The target is a Tfx family DNA-binding protein.

Target sequence: MIFEHEEGAEKMDDSERSDTEAEGSSYSFLTKRQLAVLQMRHQGLSQQDVADRLGTTRSNISILEKRAHKNIARAQRTVQQWMMIRAPISLFVKEGTDVFDIPRMIFAAADEMGIKLHVTSMDILVQLRRNEPRLFHKRVLGRDVRIYMKENGETMVEVAE

Starting binder: NEEDEYAVEFSLSDAPHYVDAAEQAKRRKGYSESRLRRSLIRLLKVFGVPEDFAKKLVRRTMKLFRERNR

This is the structural model for those sequences.
């Protein structure tokens, strides 16, 4: 009896990914080339420097970098959507709400859900500012938002349309 | 200035808010004077508060914290 597995490269290519993705990572939206470009750019190399190292043109590096950032943005939106679906704490906050009232509202919502948060009001405000830098005008929310929070204190903000 | 449109105004009268936050955290696990100071400095940096004013606000906050926790 002869037993043979055909799992080689064909199975990886048969996944839900494009041919371009097959070069880099089995389970990432970034191809290997896109990842290399991003790493070198993060290190401070110009697009021309990266092109020289990879044996290609600056124009090709520009295209790869643009595609990489588009893939990153798409992945970030996907994770955001999943987190919003799973978030045990969510609340709607009206335009005009004072910045210091927002953490109190979050803790109140957590208490209603029986969730003990291990972050402080200051931690929450830092996350809000980092997630949405243009959220506040002076001391108040500049627009209606939905705030989502996981039990570990990780927050996300969705601007109401 | 476009950045000024989104700036958050901070006041020395905000100090009680930070002390309240520290006292809330203290109930769950000890929240030292040093942790309050570090957390507040981080917050003010993230919000872009000018250094001179940030120092005044930190001093006011730490004074109030010590007064409440004597």
């Amino acid at each position: 009896m002869i037993f043979e597995h055909e799992e080689g490269a064909e199975k990886m290519d048969d996944s839900e990914r494009s041919d371009t993705e097959a070069e880099g990572s089995s389970y990432s939206f970034l191809t290997k080339r896109q990842l290399a470009v991003l790493q070198m750019r993060h290190q401070g190399l110009s697009q021309q420097d990266v092109a020289d190292r990879l044996g290609t043109t600056r124009s090709n590096i520009s295209i790869l970098e643009k595609r990489a950032h588009k893939n990153i943005a798409r992945a970030q939106r996907t994770v955001q959507q999943w987190m919003m679906i799973r978030a045990p704490i969510s609340l709607f906050v009206k335009e005009g709400t004072d910045v210091f009232d927002i953490p109190r509202m979050i803790f109140a919502a957590a208490d209603e859900m029986g969730i003990k948060l291990h972050v402080t009001s200051m931690d929450i405000l830092v996350q809000l500012r980092r997630n949405e830098p243009r959220l506040f005008h002076k001391r108040v929310l500049g627009r209606d938002v939905r705030i989502y929070m996981k039990e570990n204190g990780e927050t996300m903000v969705e601007v109401a349309e | 200035n476009e950045e000024d449109e989104y700036a958050v105004e901070f006041s020395l009268s905000d100090a009680p808010h930070y002390v309240d936050a520290a006292e809330q955290a203290k109930r769950r696990k000890g929240y030292s004077e040093s942790r309050l100071r570090r957390s507040l400095i981080r917050l003010l940096k993230v919000f872009g508060v000018p250094e001179d004013f940030a120092k005044k606000l930190v001093r006011r906050t730490m004074k109030l914290f010590r007064e409440r926790n004597r």

All structures and binding effects described here are computed predictions, not measurements.

The binder is first changed by Glu9→Ser, in a loop where the glutamate meets the target's Lys138 through packing, a salt bridge and a backbone hydrogen bond. What follows is weaker predicted binding. Serine only grazes the target's Lys138 and Arg139, and probably lacks the charge to hold this basic patch. The starting design remains the parent, the design on which the next variant is built.

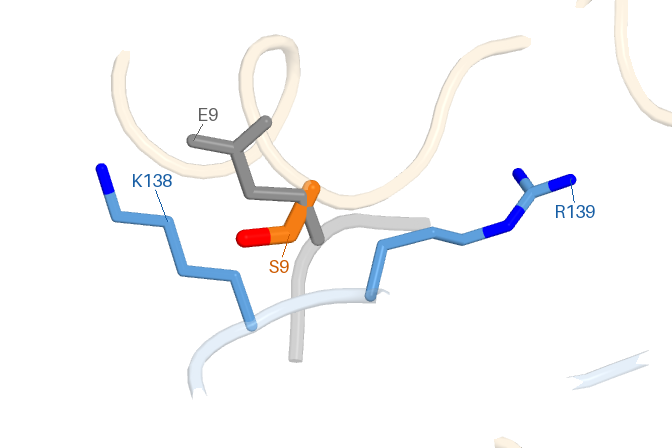
Glu9→Ser, with the old side chain in gray, the new one in orange, and target residues Lys138 and Arg139 in blue. Dashes in these pictures mark polar contacts in a single prediction; the text goes by what most predictions agree on, which may be fewer bonds.

His17→Lys alters a residue on the binder's second helix that rests against the target's Phe100. With this substitution, the binder is predicted to hold the target more firmly. Lysine forms a salt bridge with the target's Asp98, which seems to outweigh the like charge of its Arg139 nearby. Lys17 is carried forward.

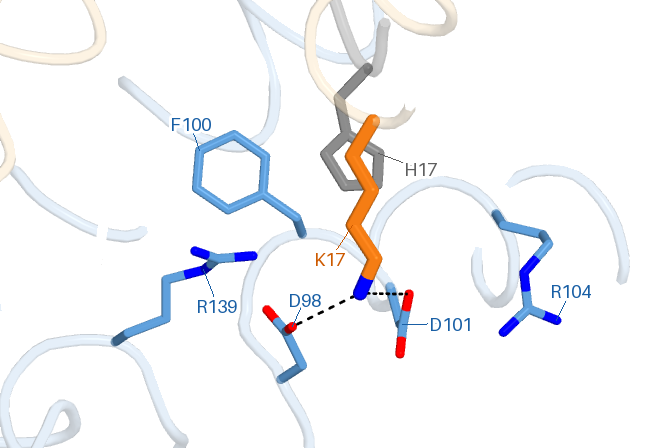
His17→Lys, with target residues Asp98, Phe100, Asp101, Arg104 and Arg139.

One helical turn along, Ala21→Trp replaces a small side chain that scarcely reaches the target's Ser121 and Met122. This variant is a stronger predicted binder than its parent. Tryptophan lies against both of those residues as well as the target's Phe100 and Leu125, probably burying hydrophobic surface that alanine leaves uncovered. Trp21 joins the parent.

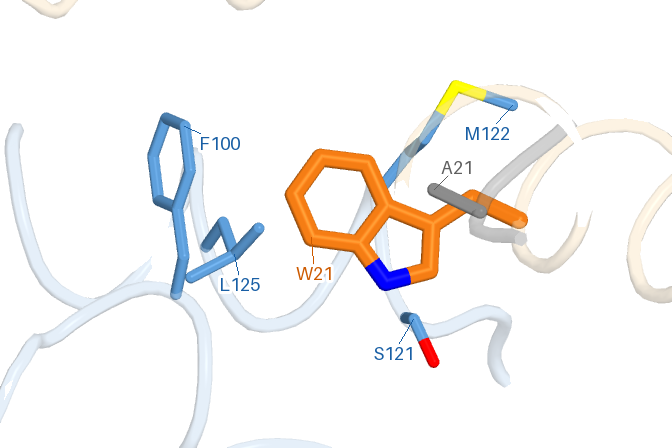
Ala21→Trp, with target residues Phe100, Ser121, Met122 and Leu125.

On the binder's third helix, Arg42→His changes a residue that just brushes the target's Val126 and Arg130. Predicted affinity turns out about the same. Histidine makes equally faint contact, so there seems little to gain or lose, and the parent keeps arginine.

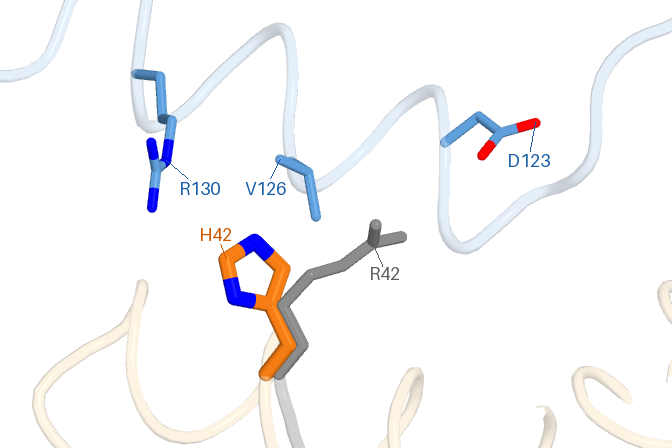
Arg42→His, with target residues Asp123, Val126 and Arg130.

The binder is next changed by Ser32→Asn, at a loop position with no lasting target contact. The result is a large loss of predicted binding. Asparagine makes no steady contact either, though packing shifts elsewhere around the target's Phe107, Thr120 and Met122. Direct contacts don't explain the loss; perhaps serine helps shape the loop between the binder's helices.

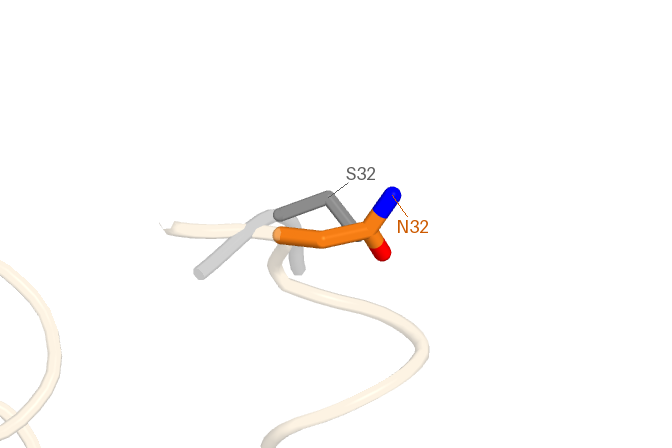
Ser32→Asn, with no target residue close enough to draw.

Asp4→Pro, in the first helix, also replaces a residue with no steady hold on the target. With proline, the modelled binder holds on about as firmly. The new residue stays clear of the interface too, and may be tolerated because proline disrupts a helix least near its start. It is not kept.

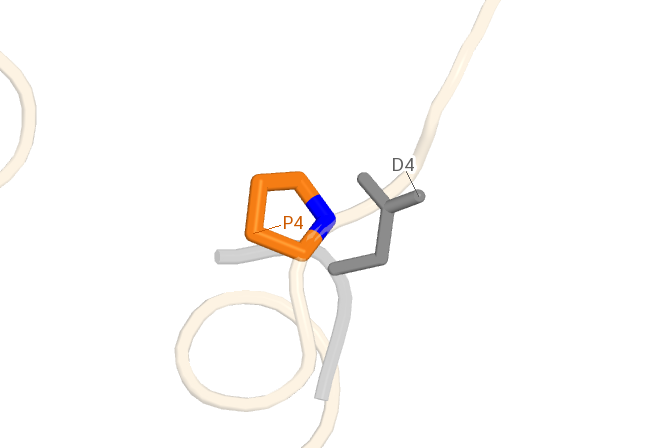
Asp4→Pro, with no target residue within drawing range.

Glu5→Ile + Ala25→Leu + Phe47→Leu alters all three helices. In the parent, Glu5 forms a salt bridge with target Lys138, Ala25 sits against target Thr120, and Phe47 nestles among target Val99, Phe100, Leu125 and Arg129. The variant is a far weaker predicted binder and cannot be placed reliably on the target. Lost charge, crowding at position 25 or the missing ring could each contribute.

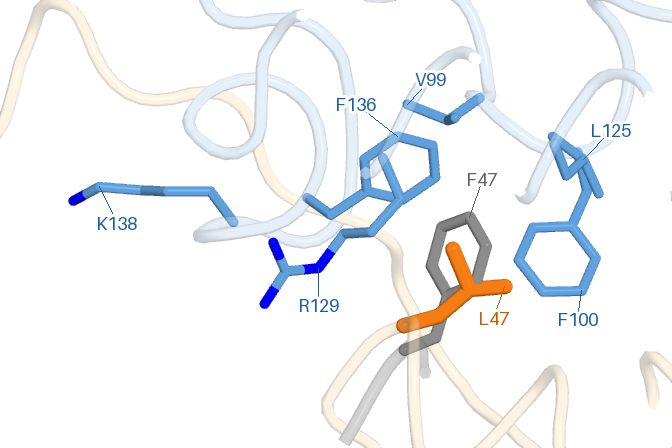
Phe47→Leu, with target residues Val99, Phe100, Leu125, Arg129, Phe136 and Lys138.

Next comes Glu9→Gln + Phe10→Tyr + Arg42→Met. The parent's Glu9 contacts target Lys138 and Arg139, its Phe10 leans on target Phe100, and its Arg42 is marginal. Computed affinity turns out lower. Gln9 and Met42 find no steady partner, Tyr10 only skims target Arg139, and the binder's Asp14 loses its salt bridge to that arginine. A loosened loop is plausible, but no single substitution can be blamed.

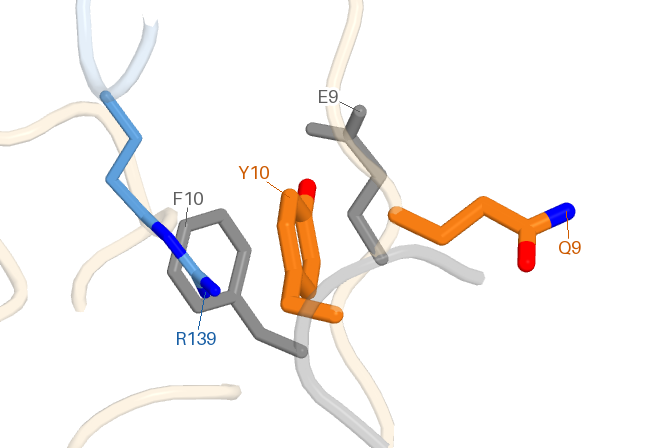
Glu9→Gln + Phe10→Tyr near target Arg139, with the old binder laid onto the new pose.

The binder is changed by Phe10→Met alone, removing a ring that touches the target's Phe100. There is essentially no net effect on predicted binding. Methionine covers the same residue, suggesting that a flexible hydrophobic chain can stand in for the ring. The parent retains Phe10.

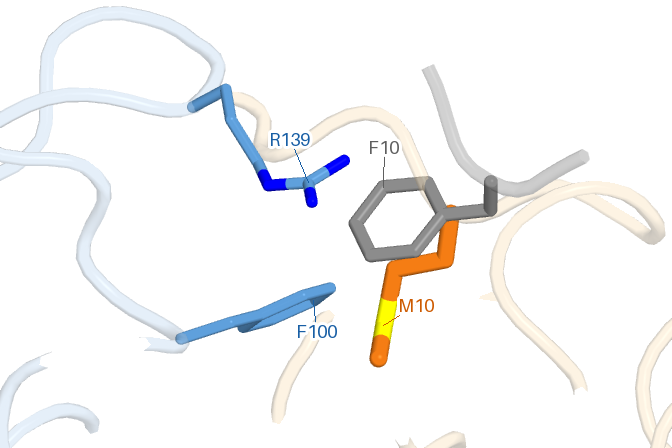
Phe10→Met, with target residues Phe100 and Arg139.

Phe47→Gln puts a polar amide where the ring meets the target's Val99, Phe100, Leu125 and Arg129. With it, the binder is expected to hold the target far less firmly. Glutamine hydrogen-bonds to target Arg129 and touches target His137, but gives up the three hydrophobic partners. The new bond apparently cannot repay that lost burial.

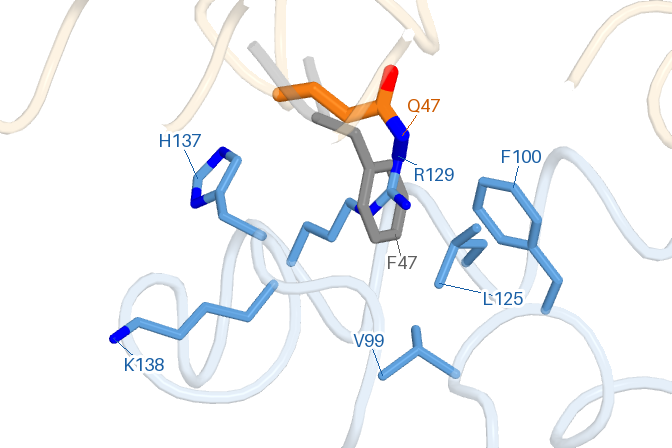
Phe47→Gln, with target residues Val99, Phe100, Leu125, Arg129, His137 and Lys138.

Phe10→Leu + Asp14→Leu + Phe47→Tyr changes two rings that contact the target's Phe100, along with an acid paired with its Arg139. Compared with the parent, this is a much weaker predicted binder, with no dependable bound arrangement. Losing the salt bridge or burying a hydroxyl might be costly, but the effects cannot be separated.

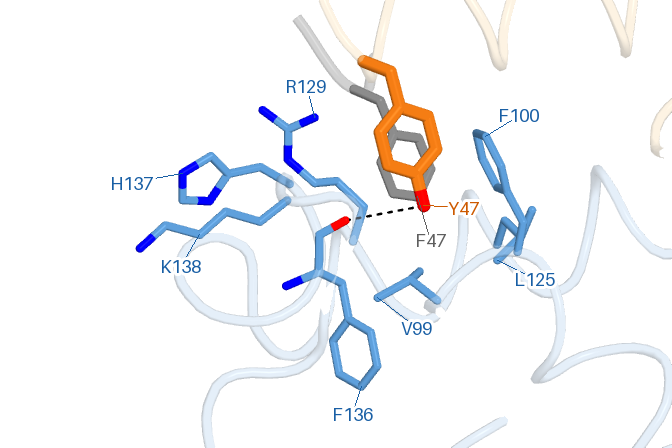
Phe47→Tyr, with target residues including Val99, Phe100, Leu125, Arg129 and Phe136.

In Glu5→Phe + Glu9→His + Gln24→Ala, both outgoing glutamates touch the target's Lys138, while the glutamine lies against its Phe107 and Thr120 and hydrogen-bonds to its Ser121. Predicted affinity comes out lower. Phe5 still touches target Lys138, without a salt bridge, and His9 keeps a backbone hydrogen bond to target Arg139, but Ala24 loses contact. Both the missing acids and the missing glutamine may matter.

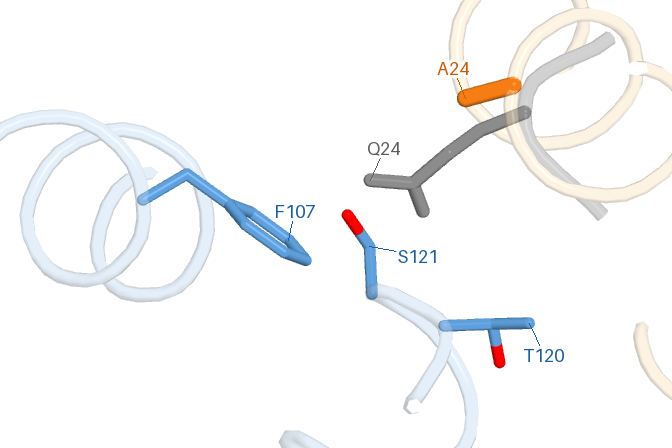
Gln24→Ala, with target residues Phe107, Thr120 and Ser121.

The binder is changed by Lys17→Phe, replacing a lysine that now pairs with the target's Asp98 and Asp101. A steep fall in predicted binding follows. The binder shifts, and Phe17 settles on target Phe100, Ser121, Met122 and Leu125, largely displacing the binder's own Trp21. The likely cost is twofold: the salt bridges vanish, and two rings compete for one patch.

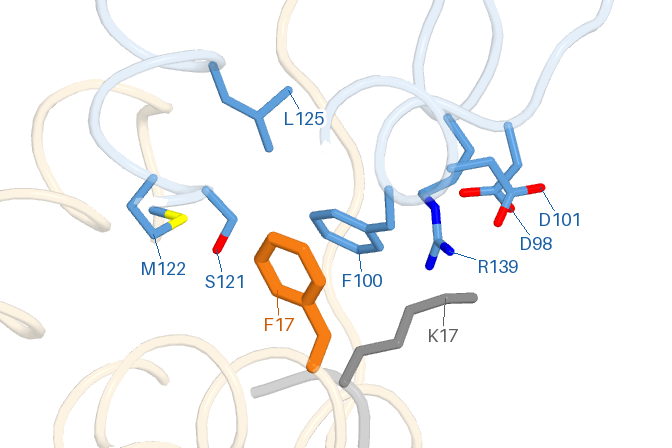
Lys17→Phe, with target residues including Asp98, Phe100, Asp101, Met122 and Leu125.

Trp21→Phe shrinks the ring system covering the target's Phe100, Ser121, Met122 and Leu125. With phenylalanine, the binder is predicted to hold about as firmly. The smaller ring reaches the same residues, so aromatic bulk appears to matter more than tryptophan specifically. Trp21 stays in the parent.

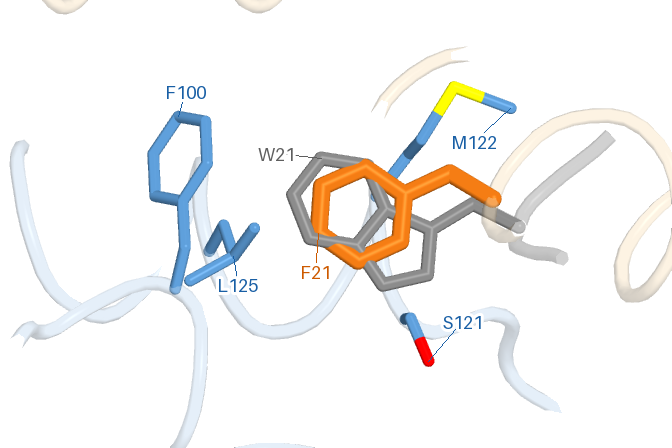
Trp21→Phe, with target residues Phe100, Ser121, Met122 and Leu125.

In Glu2→Ile + Glu9→Asp + Arg42→His, the outgoing Glu2 has no steady partner, Glu9 contacts target Lys138 and Arg139, and Arg42 grazes target Val126 and Arg130. The variant is a stronger predicted binder than the parent. Ile2 brushes target Arg134, Asp9 makes a backbone-to-backbone hydrogen bond with target Lys138, and His42 settles against target Val126. The binder's Tyr6 also regains contact with target Arg129 and Arg134.

A shorter acid may seat the loop better, but the credit belongs to the set, especially as Arg42→His alone made little difference. All three substitutions are carried forward.

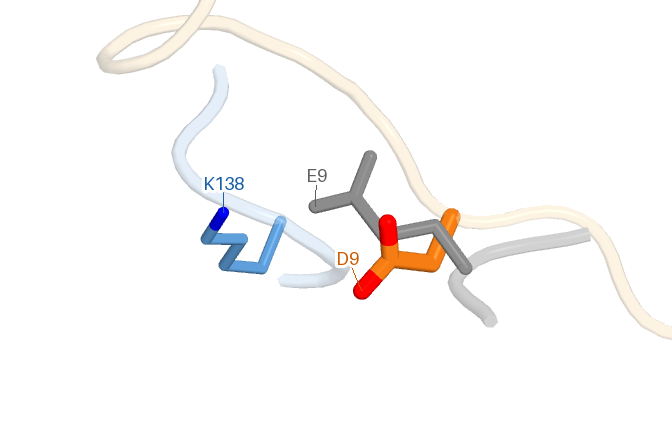
Glu9→Asp beside target Lys138, with the old binder laid onto the new pose.

Ala7→Leu + Asp9→Glu + Lys29→Phe replaces two residues that pair their backbones with the target's Lys138, and a lysine resting on its Thr120. Modelled affinity turns out roughly unchanged. Phe29 spreads across target Leu117, His118, Val119 and Thr120, while Leu7 and Glu9 lose the backbone bonds. Gains and losses may cancel, and the parent stands.

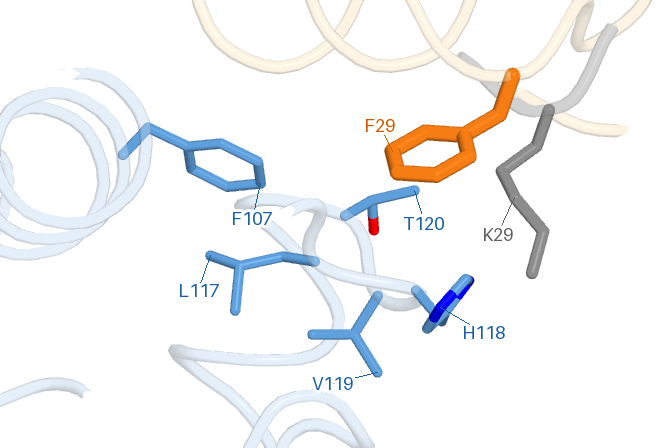
Lys29→Phe, with target residues Phe107, Leu117, His118, Val119 and Thr120.

The current parent is changed by Phe47→Gln, at a ring that now contacts the target's Leu125, Arg129 and Phe136. Predicted binding is again severely impaired. Glutamine hydrogen-bonds to target Arg129 and the backbone of target His137 but leaves the hydrophobic residues, reinforcing the inference that this site needs nonpolar packing.

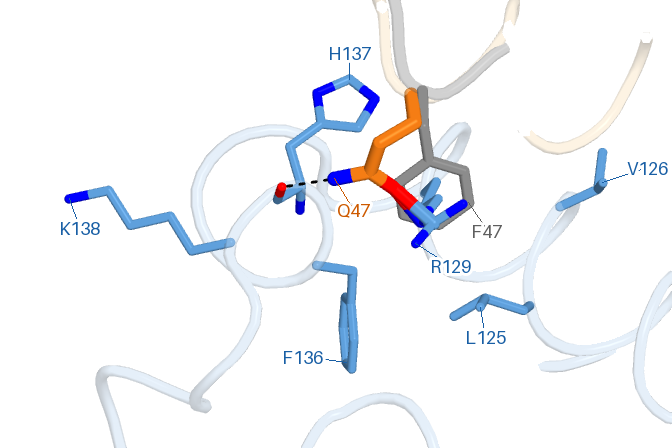
Phe47→Gln, with target residues Leu125, Val126, Arg129, Phe136, His137 and Lys138.

In Tyr6→Gln + Gln24→Leu + Ala25→Ser, the tyrosine being replaced contacts target Arg129, Arg134 and His137. The glutamine engages target Phe107, Thr120 and Ser121, and the alanine shares that threonine. With these substitutions, the binder is predicted to hold far less firmly, and no trustworthy placement emerges. Disturbing two separate contact areas may be too much, though the individual effects are unknown.

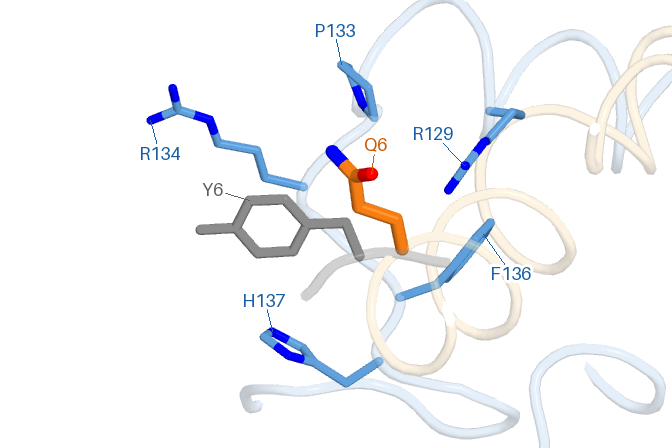
Tyr6→Gln near target Arg129, Arg134 and His137, with the variant laid onto the earlier design's pose.

The best design overall carries Glu2→Ile + Glu9→Asp + His17→Lys + Ala21→Trp + Arg42→His. It is predicted to bind far better than the starting design, with a confidently modelled interface.

Final binder: NIEDEYAVDFSLSDAPKYVDWAEQAKRRKGYSESRLRRSLIHLLKVFGVPEDFAKKLVRRTMKLFRERNR

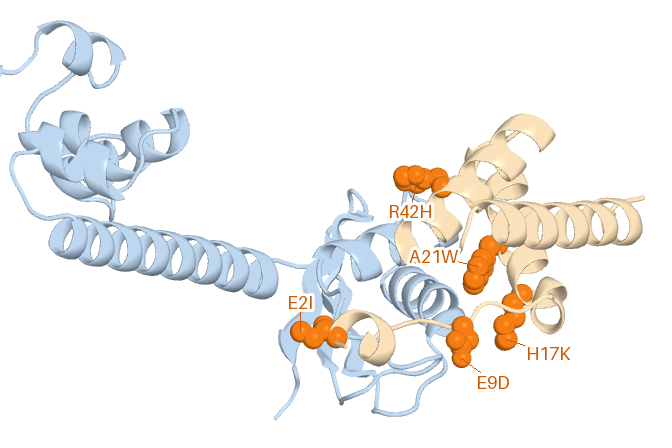
The final complex, with the target in pale blue, the binder in pale orange, and side chains that differ from the start as orange spheres.

The predictions favor a binder that covers the target's hydrophobic surface around Phe100, Met122 and Leu125. That calls for an aromatic residue at binder position 21, either tryptophan or phenylalanine, and phenylalanine at 47. Phenylalanine or methionine serves at 10, and the binder's Leu43 and Val46, never varied, extend the packing to target Val126.

Around that core, they favor matching polar partners: lysine at binder position 17 for the target's Asp98 and Asp101, and an acid at 9, in a loop that pairs its backbone with target Lys138. The binder's Tyr6, Asp14 and Gln24 also look worth keeping, although they were changed only alongside other residues.

The changes to avoid in the binder are a polar amide at 47, a competing ring at 17 and loss of the acid at 9. Ser32 is best left alone as well, since even a residue with no steady target contact can matter greatly to predicted binding.